# Nanobody variants against ribosomal protein uL24

The binder covers a surface of bacterial large ribosomal subunit protein uL24 made mostly of strands, with a little helix and a few loop residues. Aliphatic and aromatic side chains lie there among polar and charged ones. The binder is a 122-residue nanobody (VHH). All structures and outcomes here come from computation, not measurement.

Target sequence: MKIKTGDKVRVITGKEKGKEGAVLQVFPQLERVVVEGINLSTRHLRARSKDAPGQKIRFPAPIHISNVSLISAKSGKSGRVGYKIIEKDGVRTKIRVLRSKGTSEDIE

Starting nanobody: EVQLVESGGGVVQPGGSLRLSCAASGFIFSEVSMNWYRQAAGIERELIANIDSTGIIYYVDSVKGRFTISRDNSENTMYLQMNSLRAEDTGLYYCASYVLLRRRGGPPNDYWGQGTLVTVSS

Structure prediction before any mutation:
């Protein structure tokens, strides 16, 4: 999946456009991610007794990856995820790169 | 049935340590991210630490360097080692996870434990 846990992302659409946060969880089969501080859902937990009153909790709910862009921790630039092949110690591997405004930056 | 059960809370003096555990059942533990949240009196639950299925970790700034999250996939258990405890660490500590149960096709659901109380006081 293009977005991984630990990535910093920025929301690029909707009412939360411009907000940033760390990716806490990915759901590759749904193309969704959970981002700290973003898409906070409110749940109202019912009171269990007079000594355990009801609570309102807020937590980040999954959002579709099309709503976010990756932010490089190194440069602070945002962009789309691409890939390149590198050879290290005789082993070829695919690594992610950040493509932004005609530039490309390793992010692994 | 998904269950998350916290343990290890207690009363400790400032500067002390506690180790919390979260025992999980009802899902494939090794495939999900696990979280610790805390709730002090009068405020909402706050994320404090996250560990994903591969061991990648996130902490909020207020606990970095003092708290260590870990997981043992063979025991279906997540841990929080809390060192250098301060009065502001007092609160209920919850483990939580988003779990996508197979064969349903619906969205992932959030699951929470009942919490374990940590009190830091002299």
């Amino acid at each position: 999946m293009k977005i991984k846990t630990g990535d910093k992302v920025r929301v690029i659409t909707g009412k939360e456009k411009g907000k940033e946060g760390a990716v806490l969880q990915v759901f590759p089969q749904l193309e969704r991610v959970v981002v700290e501080g973003i898409n906070l859902s409110t749940r109202h937990l019912r009171a269990r007794s007079k000594d355990a009153p009801g609570q309102k909790i807020r937590f980040p709910a999954p959002i579709h990856i099309s709503n976010v862009s990756l932010i490089s921790a190194k440069s602070g630039k945002s962009g789309r995820v691409g890939y390149k092949i590198i050879e290290k110690d005789g082993v070829r591997t695919k690594i992610r790169v950040l493509r932004s405004k005609g530039t490309s930056e390793d992010i692994e | 049935e998904v269950q998350l059960v916290e343990s290890g809370g207690g009363v400790v003096q400032p500067g002390g340590s506690l180790r919390l555990s979260c025992a999980a059942s009802g899902f494939i533990f090794s495939e999900v991210s696990m979280n610790w949240y805390r709730q002090a009196a009068g405020i909402e639950r706050e994320l404090i630490a996250n560990i994903d299925s591969t061991g990648i970790i996130y902490y909020v700034d207020s606990v970095k360097g003092r708290f260590t999250i870990s997981r043992d996939n063979s025991e279906n258990t997540m841990y929080l080692q809390m060192n250098s405890l301060r009065a502001e660490d007092t609160g209920l500590y919850y483990c939580a996870s988003y779990v996508l149960l197979r064969r349903r096709g619906g969205p992932p659901n959030d699951y929470w434990g009942q919490g374990t109380l940590v009190t830091v006081s002299s």

Numbering is sequential along each chain and follows no antibody scheme. In the starting model, the binder's CDR1 and CDR2 loops meet target T5, A22, L24, Q25 and E36. CDR3 covers the area around target F27, F59 and P62, and the framework reaches target I57 and R58. Each round tests one replacement against the reference, the best design so far.

## 1. Position 110 in CDR3

D to G at position 110 is predicted to be deleterious. The aspartate forms a salt bridge with target R43 and rests against target F59. Glycine removes the side chain and loosens the backbone, and either could matter, but the variant cannot be placed reliably enough to tell.

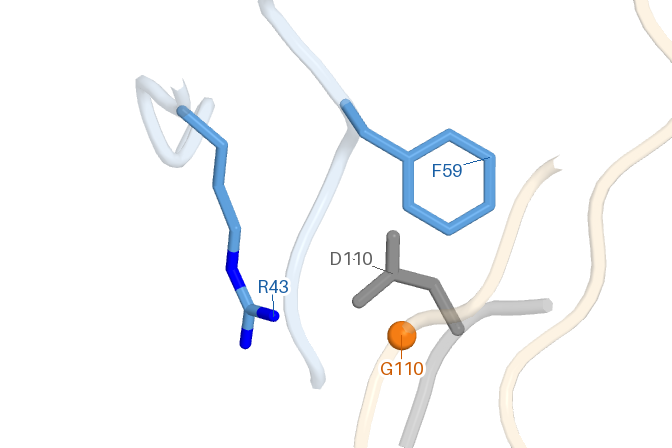
D to G at position 110 near target R43 and F59, with the old side chain gray, the new residue orange and target residues blue. Here and below, any dashes link polar atoms that lie close in one sampled model; the text goes by what most predictions agree on, which may be fewer bonds.

## 2. Position 52 in CDR2

D to E at position 52 scores below the reference. The aspartate touches target T5 and hydrogen bonds to it, whereas the glutamate variant has no dependable pose. Since the charge is unchanged, the extra length is the likelier problem.

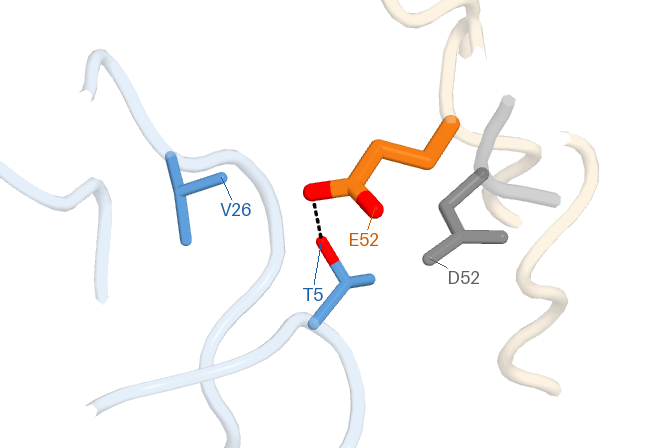
D to E at position 52, with target T5 and V26.

## 3. Position 108 in CDR3

With P to M at position 108, predicted binding is weaker. Methionine keeps proline's contacts with target F27 and L30 and adds target P62. Elsewhere, binder Y94 gains a hydrogen bond to target Q55, while binder L100 leaves target F27. Proline's rigidity may help the loop more than the added contacts do.

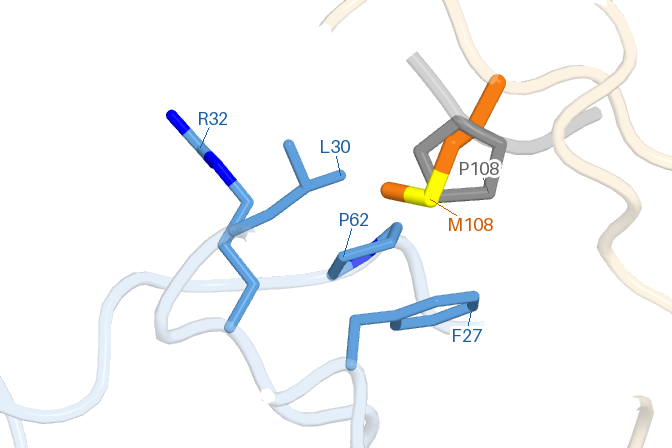
P to M at position 108 beside target F27, L30 and P62.

## 4. Position 32 in CDR1

V to L at position 32 is predicted to be neutral and is not kept. Valine only grazes target Q25, and leucine makes no lasting contact. Binder N50 loses its hydrogen bond to the backbone of target L24, at no evident cost.

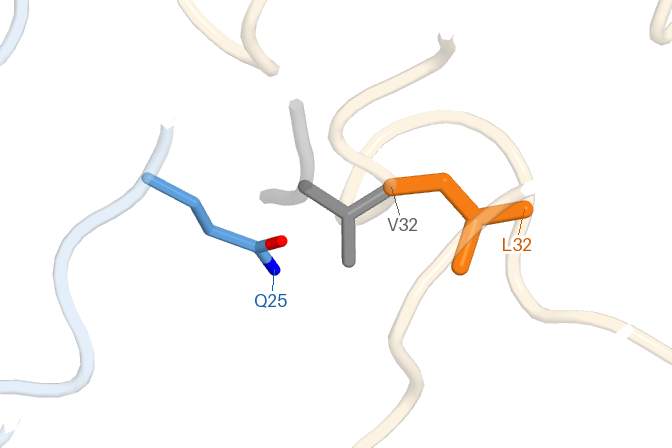
V to L at position 32, with target Q25.

## 5. Position 50 in CDR2

N to Y at position 50 is computed to be unfavorable. Asparagine lies against target L24 and hydrogen bonds to its backbone. Tyrosine instead bonds to target T5 and touches target Q25, and the nanobody shifts, separating binder Y58 from target A22. The ring may be too bulky for the original arrangement.

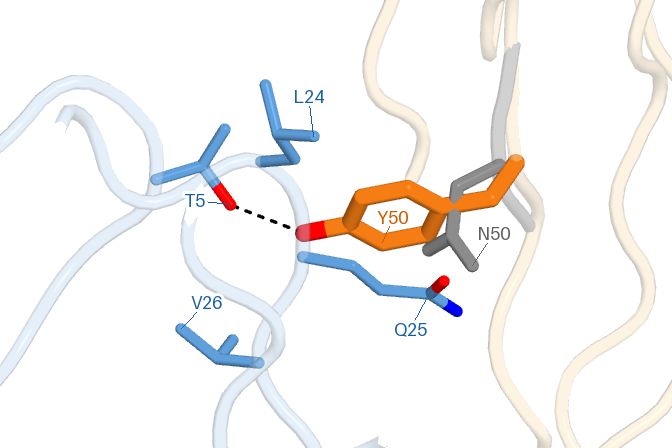
N to Y at position 50 near target T5, L24 and Q25, with the old binder laid onto the new pose.

## 6. Position 58 in CDR2

Y to H at position 58 is predicted to be beneficial, and this variant becomes the reference. Histidine preserves tyrosine's contacts with target A22, L24 and E36 and adds a hydrogen bond to that glutamate. A smaller polar side chain may suit this partly charged patch, whether or not the new bond contributes.

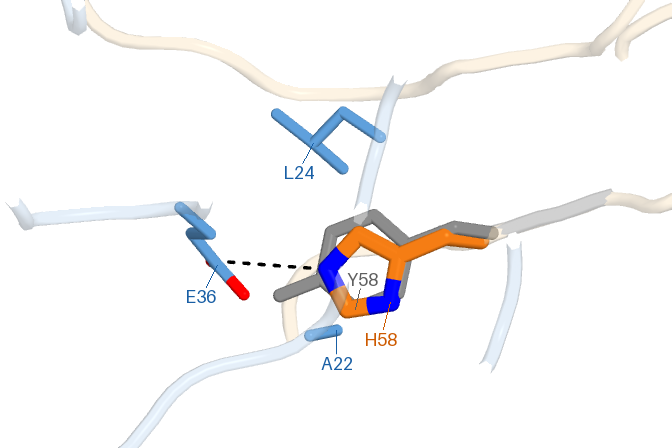
Y to H at position 58 beside target A22, L24 and E36.

## 7. Position 52 in CDR2

D to S at position 52 scores above the reference and is carried forward with binder H58. Serine touches and hydrogen bonds to target T5 as aspartate does, although binder I56 loses contact with that threonine. A short, uncharged partner plausibly makes the bond with less crowding or a lower cost of shedding water.

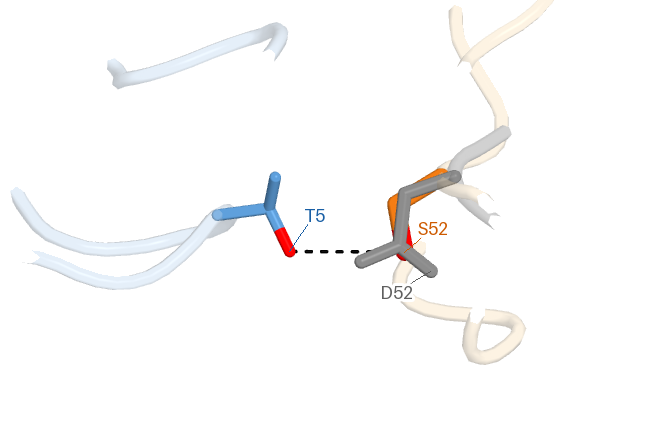
D to S at position 52, with target T5.

## 8. Position 50 in CDR2

After N to M at position 50, the nanobody is predicted to bind much more weakly. Methionine still touches target L24 but makes no hydrogen bond to its backbone, and binder H58 loses its own contact with that leucine. Because the bond also disappears harmlessly in round 4, crowding by the longer side chain seems the better explanation.

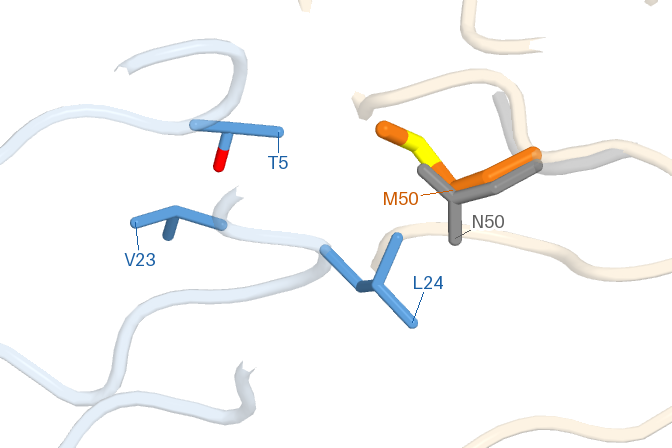
N to M at position 50 near target T5, V23 and L24.

## 9. Position 97 in CDR3

S to Y at position 97 is computed to be strongly unfavorable. Serine hardly reaches target Q25, and tyrosine finds no stable partner on the target. The pose nevertheless moves: despite some new contacts elsewhere, binder Y98 loses target A61 and P62, and binder L47 loses target E36. The large ring probably acts indirectly, by displacing its neighbours.

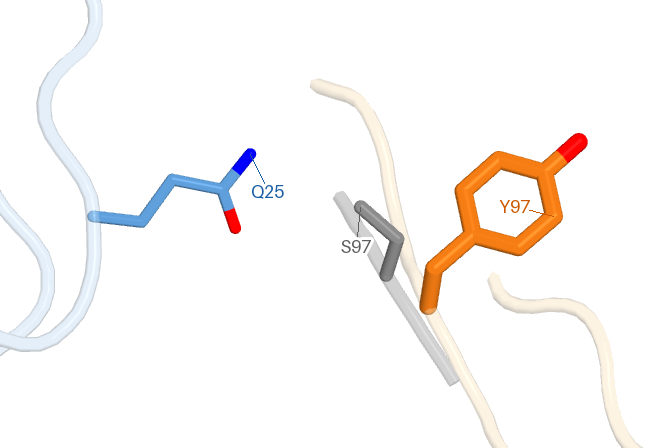
S to Y at position 97, with target Q25.

## 10. Position 98 in CDR3

Y to G at position 98 scores far below the reference. Tyrosine lies across target F27, F59, P60, A61 and P62, and its backbone hydrogen bonds to target Q25. Glycine merely brushes that glutamine. The nanobody shifts, binder V99 takes over the bond, and binder P108 leaves target F27 and L30. This hydrophobic patch appears to need a side chain to fill it.

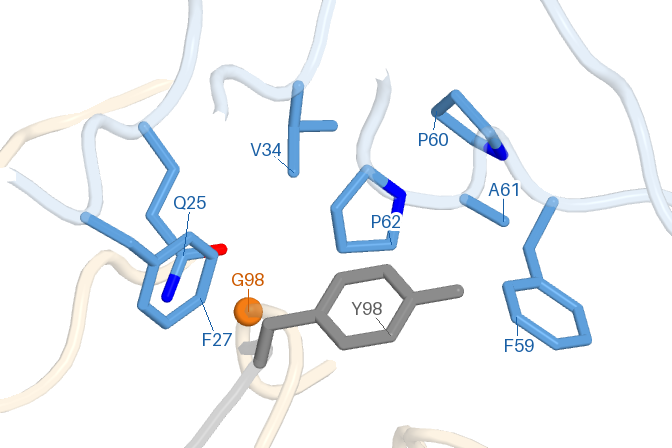
Y to G at position 98 among target Q25, F27, F59 and P62.

## 11. Position 98 in CDR3

For Y to D at position 98, predicted binding is much weaker. The variant has no trustworthy pose, so its contacts cannot be read. Putting a carboxylate where tyrosine meets target phenylalanines and prolines would be expected to sacrifice nonpolar packing and bury a charge.

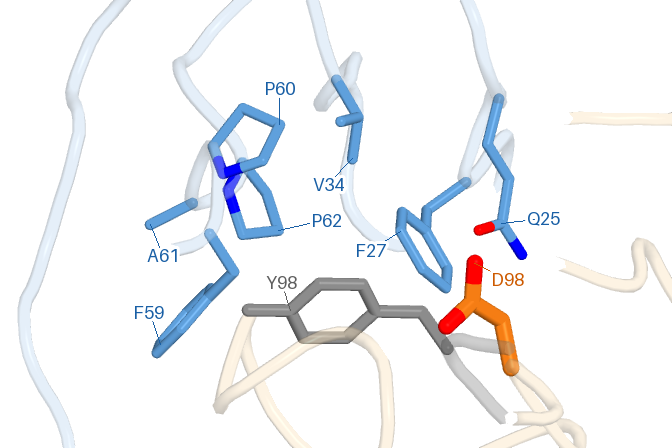
Y to D at position 98 among target Q25, F27, F59 and P62.

## 12. Position 102 in CDR3

R to K at position 102 scores level with the reference, which stays unchanged. Both side chains are long and positive, and both only skim target Q29, so the interface has little to gain or lose.

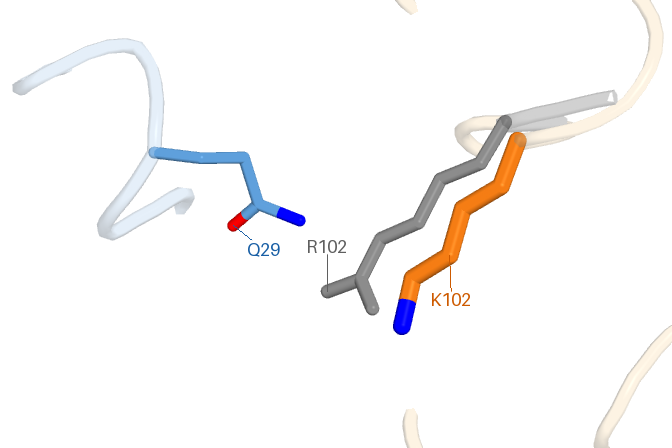
R to K at position 102, with target Q29.

## 13. Position 50 in CDR2

N to W at position 50 is predicted to be highly deleterious. Tryptophan touches target T5, V23 and L24 but lacks asparagine's hydrogen bond to the target backbone. Meanwhile, binder H58 loses its hold on target L24 and E36. As with tyrosine and methionine, added bulk seems to disturb the surrounding CDR2 contacts.

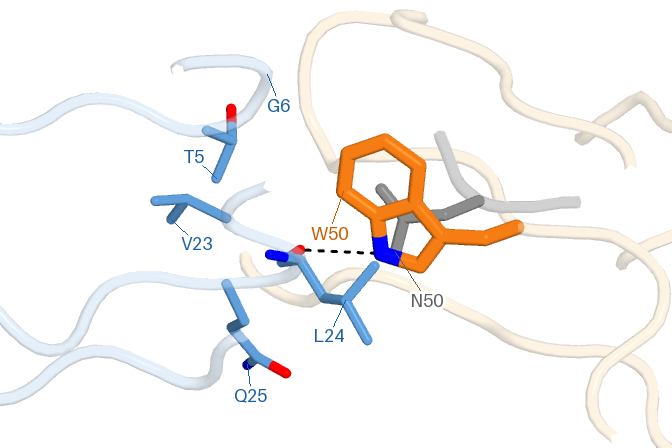
N to W at position 50 near target T5, V23 and L24.

## 14. Position 102 in CDR3

R to P at position 102 is computed to be neutral, and arginine is retained. Its glancing contact with target Q29 gives way to no persistent contact at all. Tolerance of both a lost charge and a constrained backbone suggests that this position is peripheral.

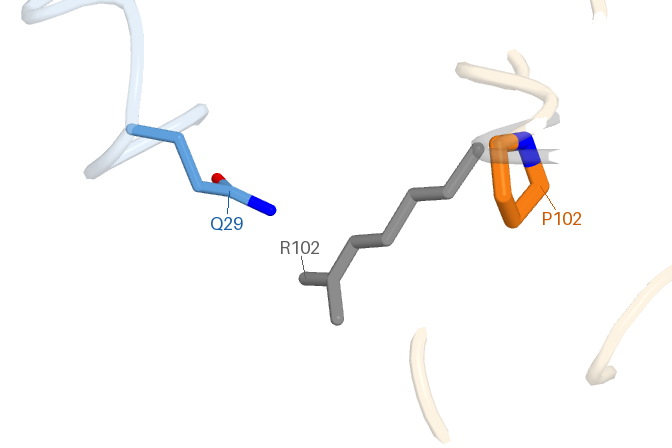
R to P at position 102, with target Q29.

## 15. Position 98 in CDR3

With Y to L at position 98, the nanobody is predicted to bind more tightly, and leucine joins H58 and S52 in the reference. It keeps the backbone hydrogen bond to target Q25 and the packing against target F27 and P62. Contacts with target F59, P60 and A61 drop away, and binder W112 also leaves target F59. Taken with glycine and aspartate, this suggests a need for a hydrophobic side chain, though the contacts do not explain leucine's advantage over tyrosine.

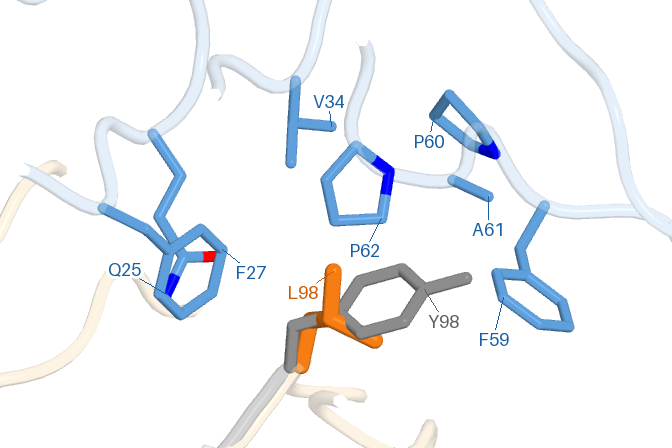
Y to L at position 98 among target Q25, F27, F59 and P62.

## 16. Position 110 in CDR3

D to P at position 110 is predicted to be neutral and is not adopted. Proline gives up the salt bridge with target R43 but stays against target F59, which binder Y37 and W112 now also touch. Binder Q39 gains a hydrogen bond to target Q55. These gains may offset the loss, or, given glycine's result in round 1, packing and backbone restraint may matter more than charge.

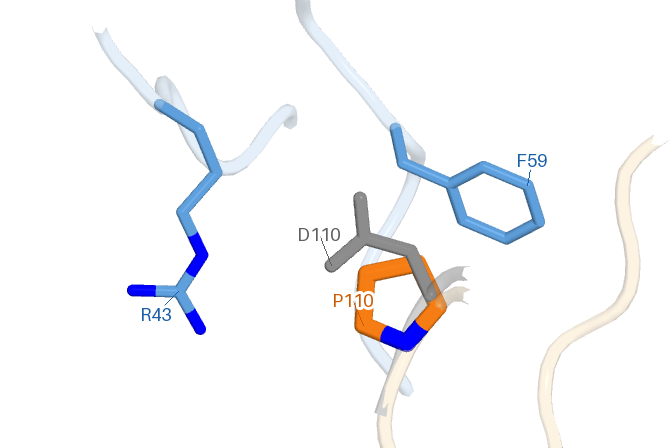
D to P at position 110 beside target R43 and F59.

## 17. Position 58 in CDR2

H to N at position 58 leaves predicted binding about the same, so histidine stays. Asparagine keeps target L24 but loses target A22 and E36, hydrogen bond included. Binder L100 and W112 pick up target L30 and F59, respectively. The bond to the glutamate therefore looks dispensable, or at least replaceable.

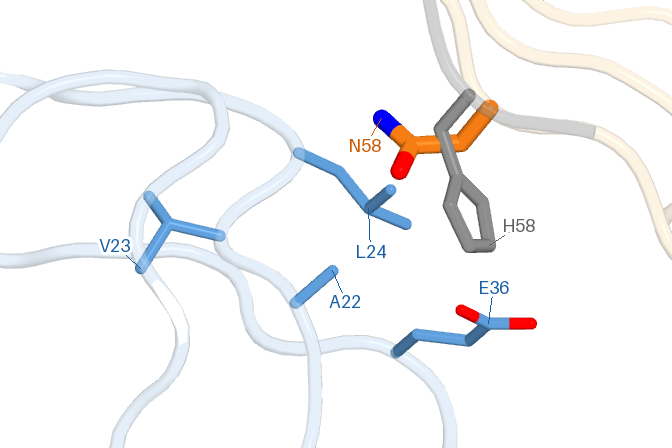
H to N at position 58 beside target A22, L24 and E36.

## 18. Position 33 in CDR1

S to A at position 33 scores on a par with the reference and is not carried forward. Alanine still meets target Q25 but lacks serine's hydrogen bond to the backbone of target L24. Binder W112 regains target F59, while binder L100 loses target Q29. The hydroxyl appears to add little overall.

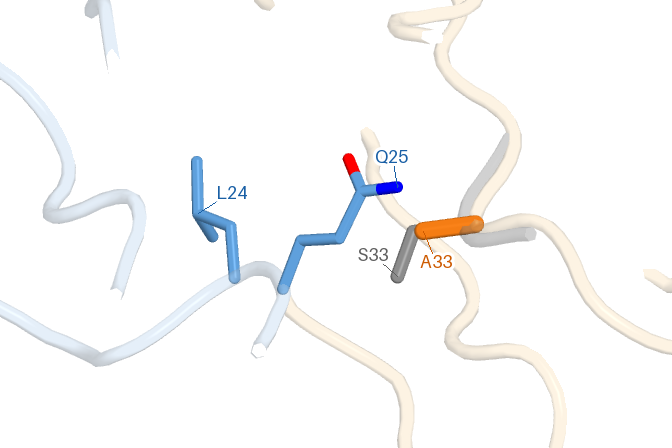
S to A at position 33, with target L24 and Q25.

## The final design

The best design carries Y to H at position 58, D to S at position 52 and Y to L at position 98. It scores far above the start, and its interface is modelled with confidence.

Final nanobody: EVQLVESGGGVVQPGGSLRLSCAASGFIFSEVSMNWYRQAAGIERELIANISSTGIIHYVDSVKGRFTISRDNSENTMYLQMNSLRAEDTGLYYCASLVLLRRRGGPPNDYWGQGTLVTVSS

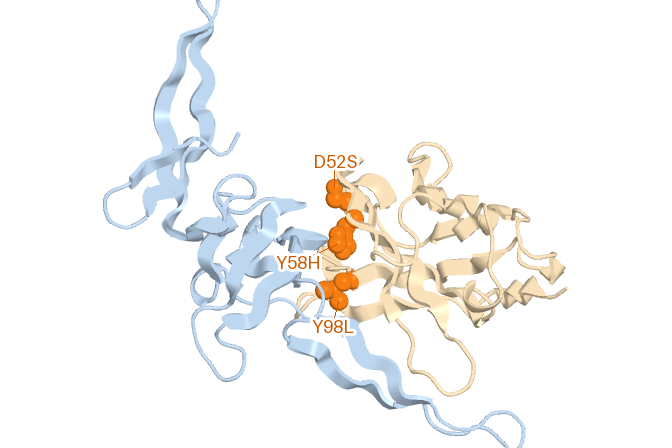
The final complex, with the target pale blue, the binder pale orange and side chains that differ from the start as orange spheres.

## What this target wants from a binder

The predictions favor a hydrophobic side chain at binder position 98, set against target F27 and P62, with its backbone bonded to target Q25. Leucine is the best of those tried. Nearby, proline is preferred to methionine at position 108. Position 110 accepts aspartate or proline, both of which touch target F59.

In CDR2, the predictions favor compact polar residues: asparagine at 50 against target L24, serine at 52 bonded to target T5, and histidine or asparagine at 58. Binder N50 lacks its hydrogen bond to the target backbone in the final model, which again points to size as its main virtue.

Binder positions 32, 33 and 102 tolerate the replacements tried. Framework residues E44, R45, L47 and W112 also meet the target, including salt bridges from binder E44 to target K56 and R58, but their importance is untested.

The largest predicted penalties come from glycine or aspartate at 98, tyrosine at 97, and methionine or tryptophan at 50. The predictions also argue against tyrosine at 50, glutamate at 52 and glycine at 110.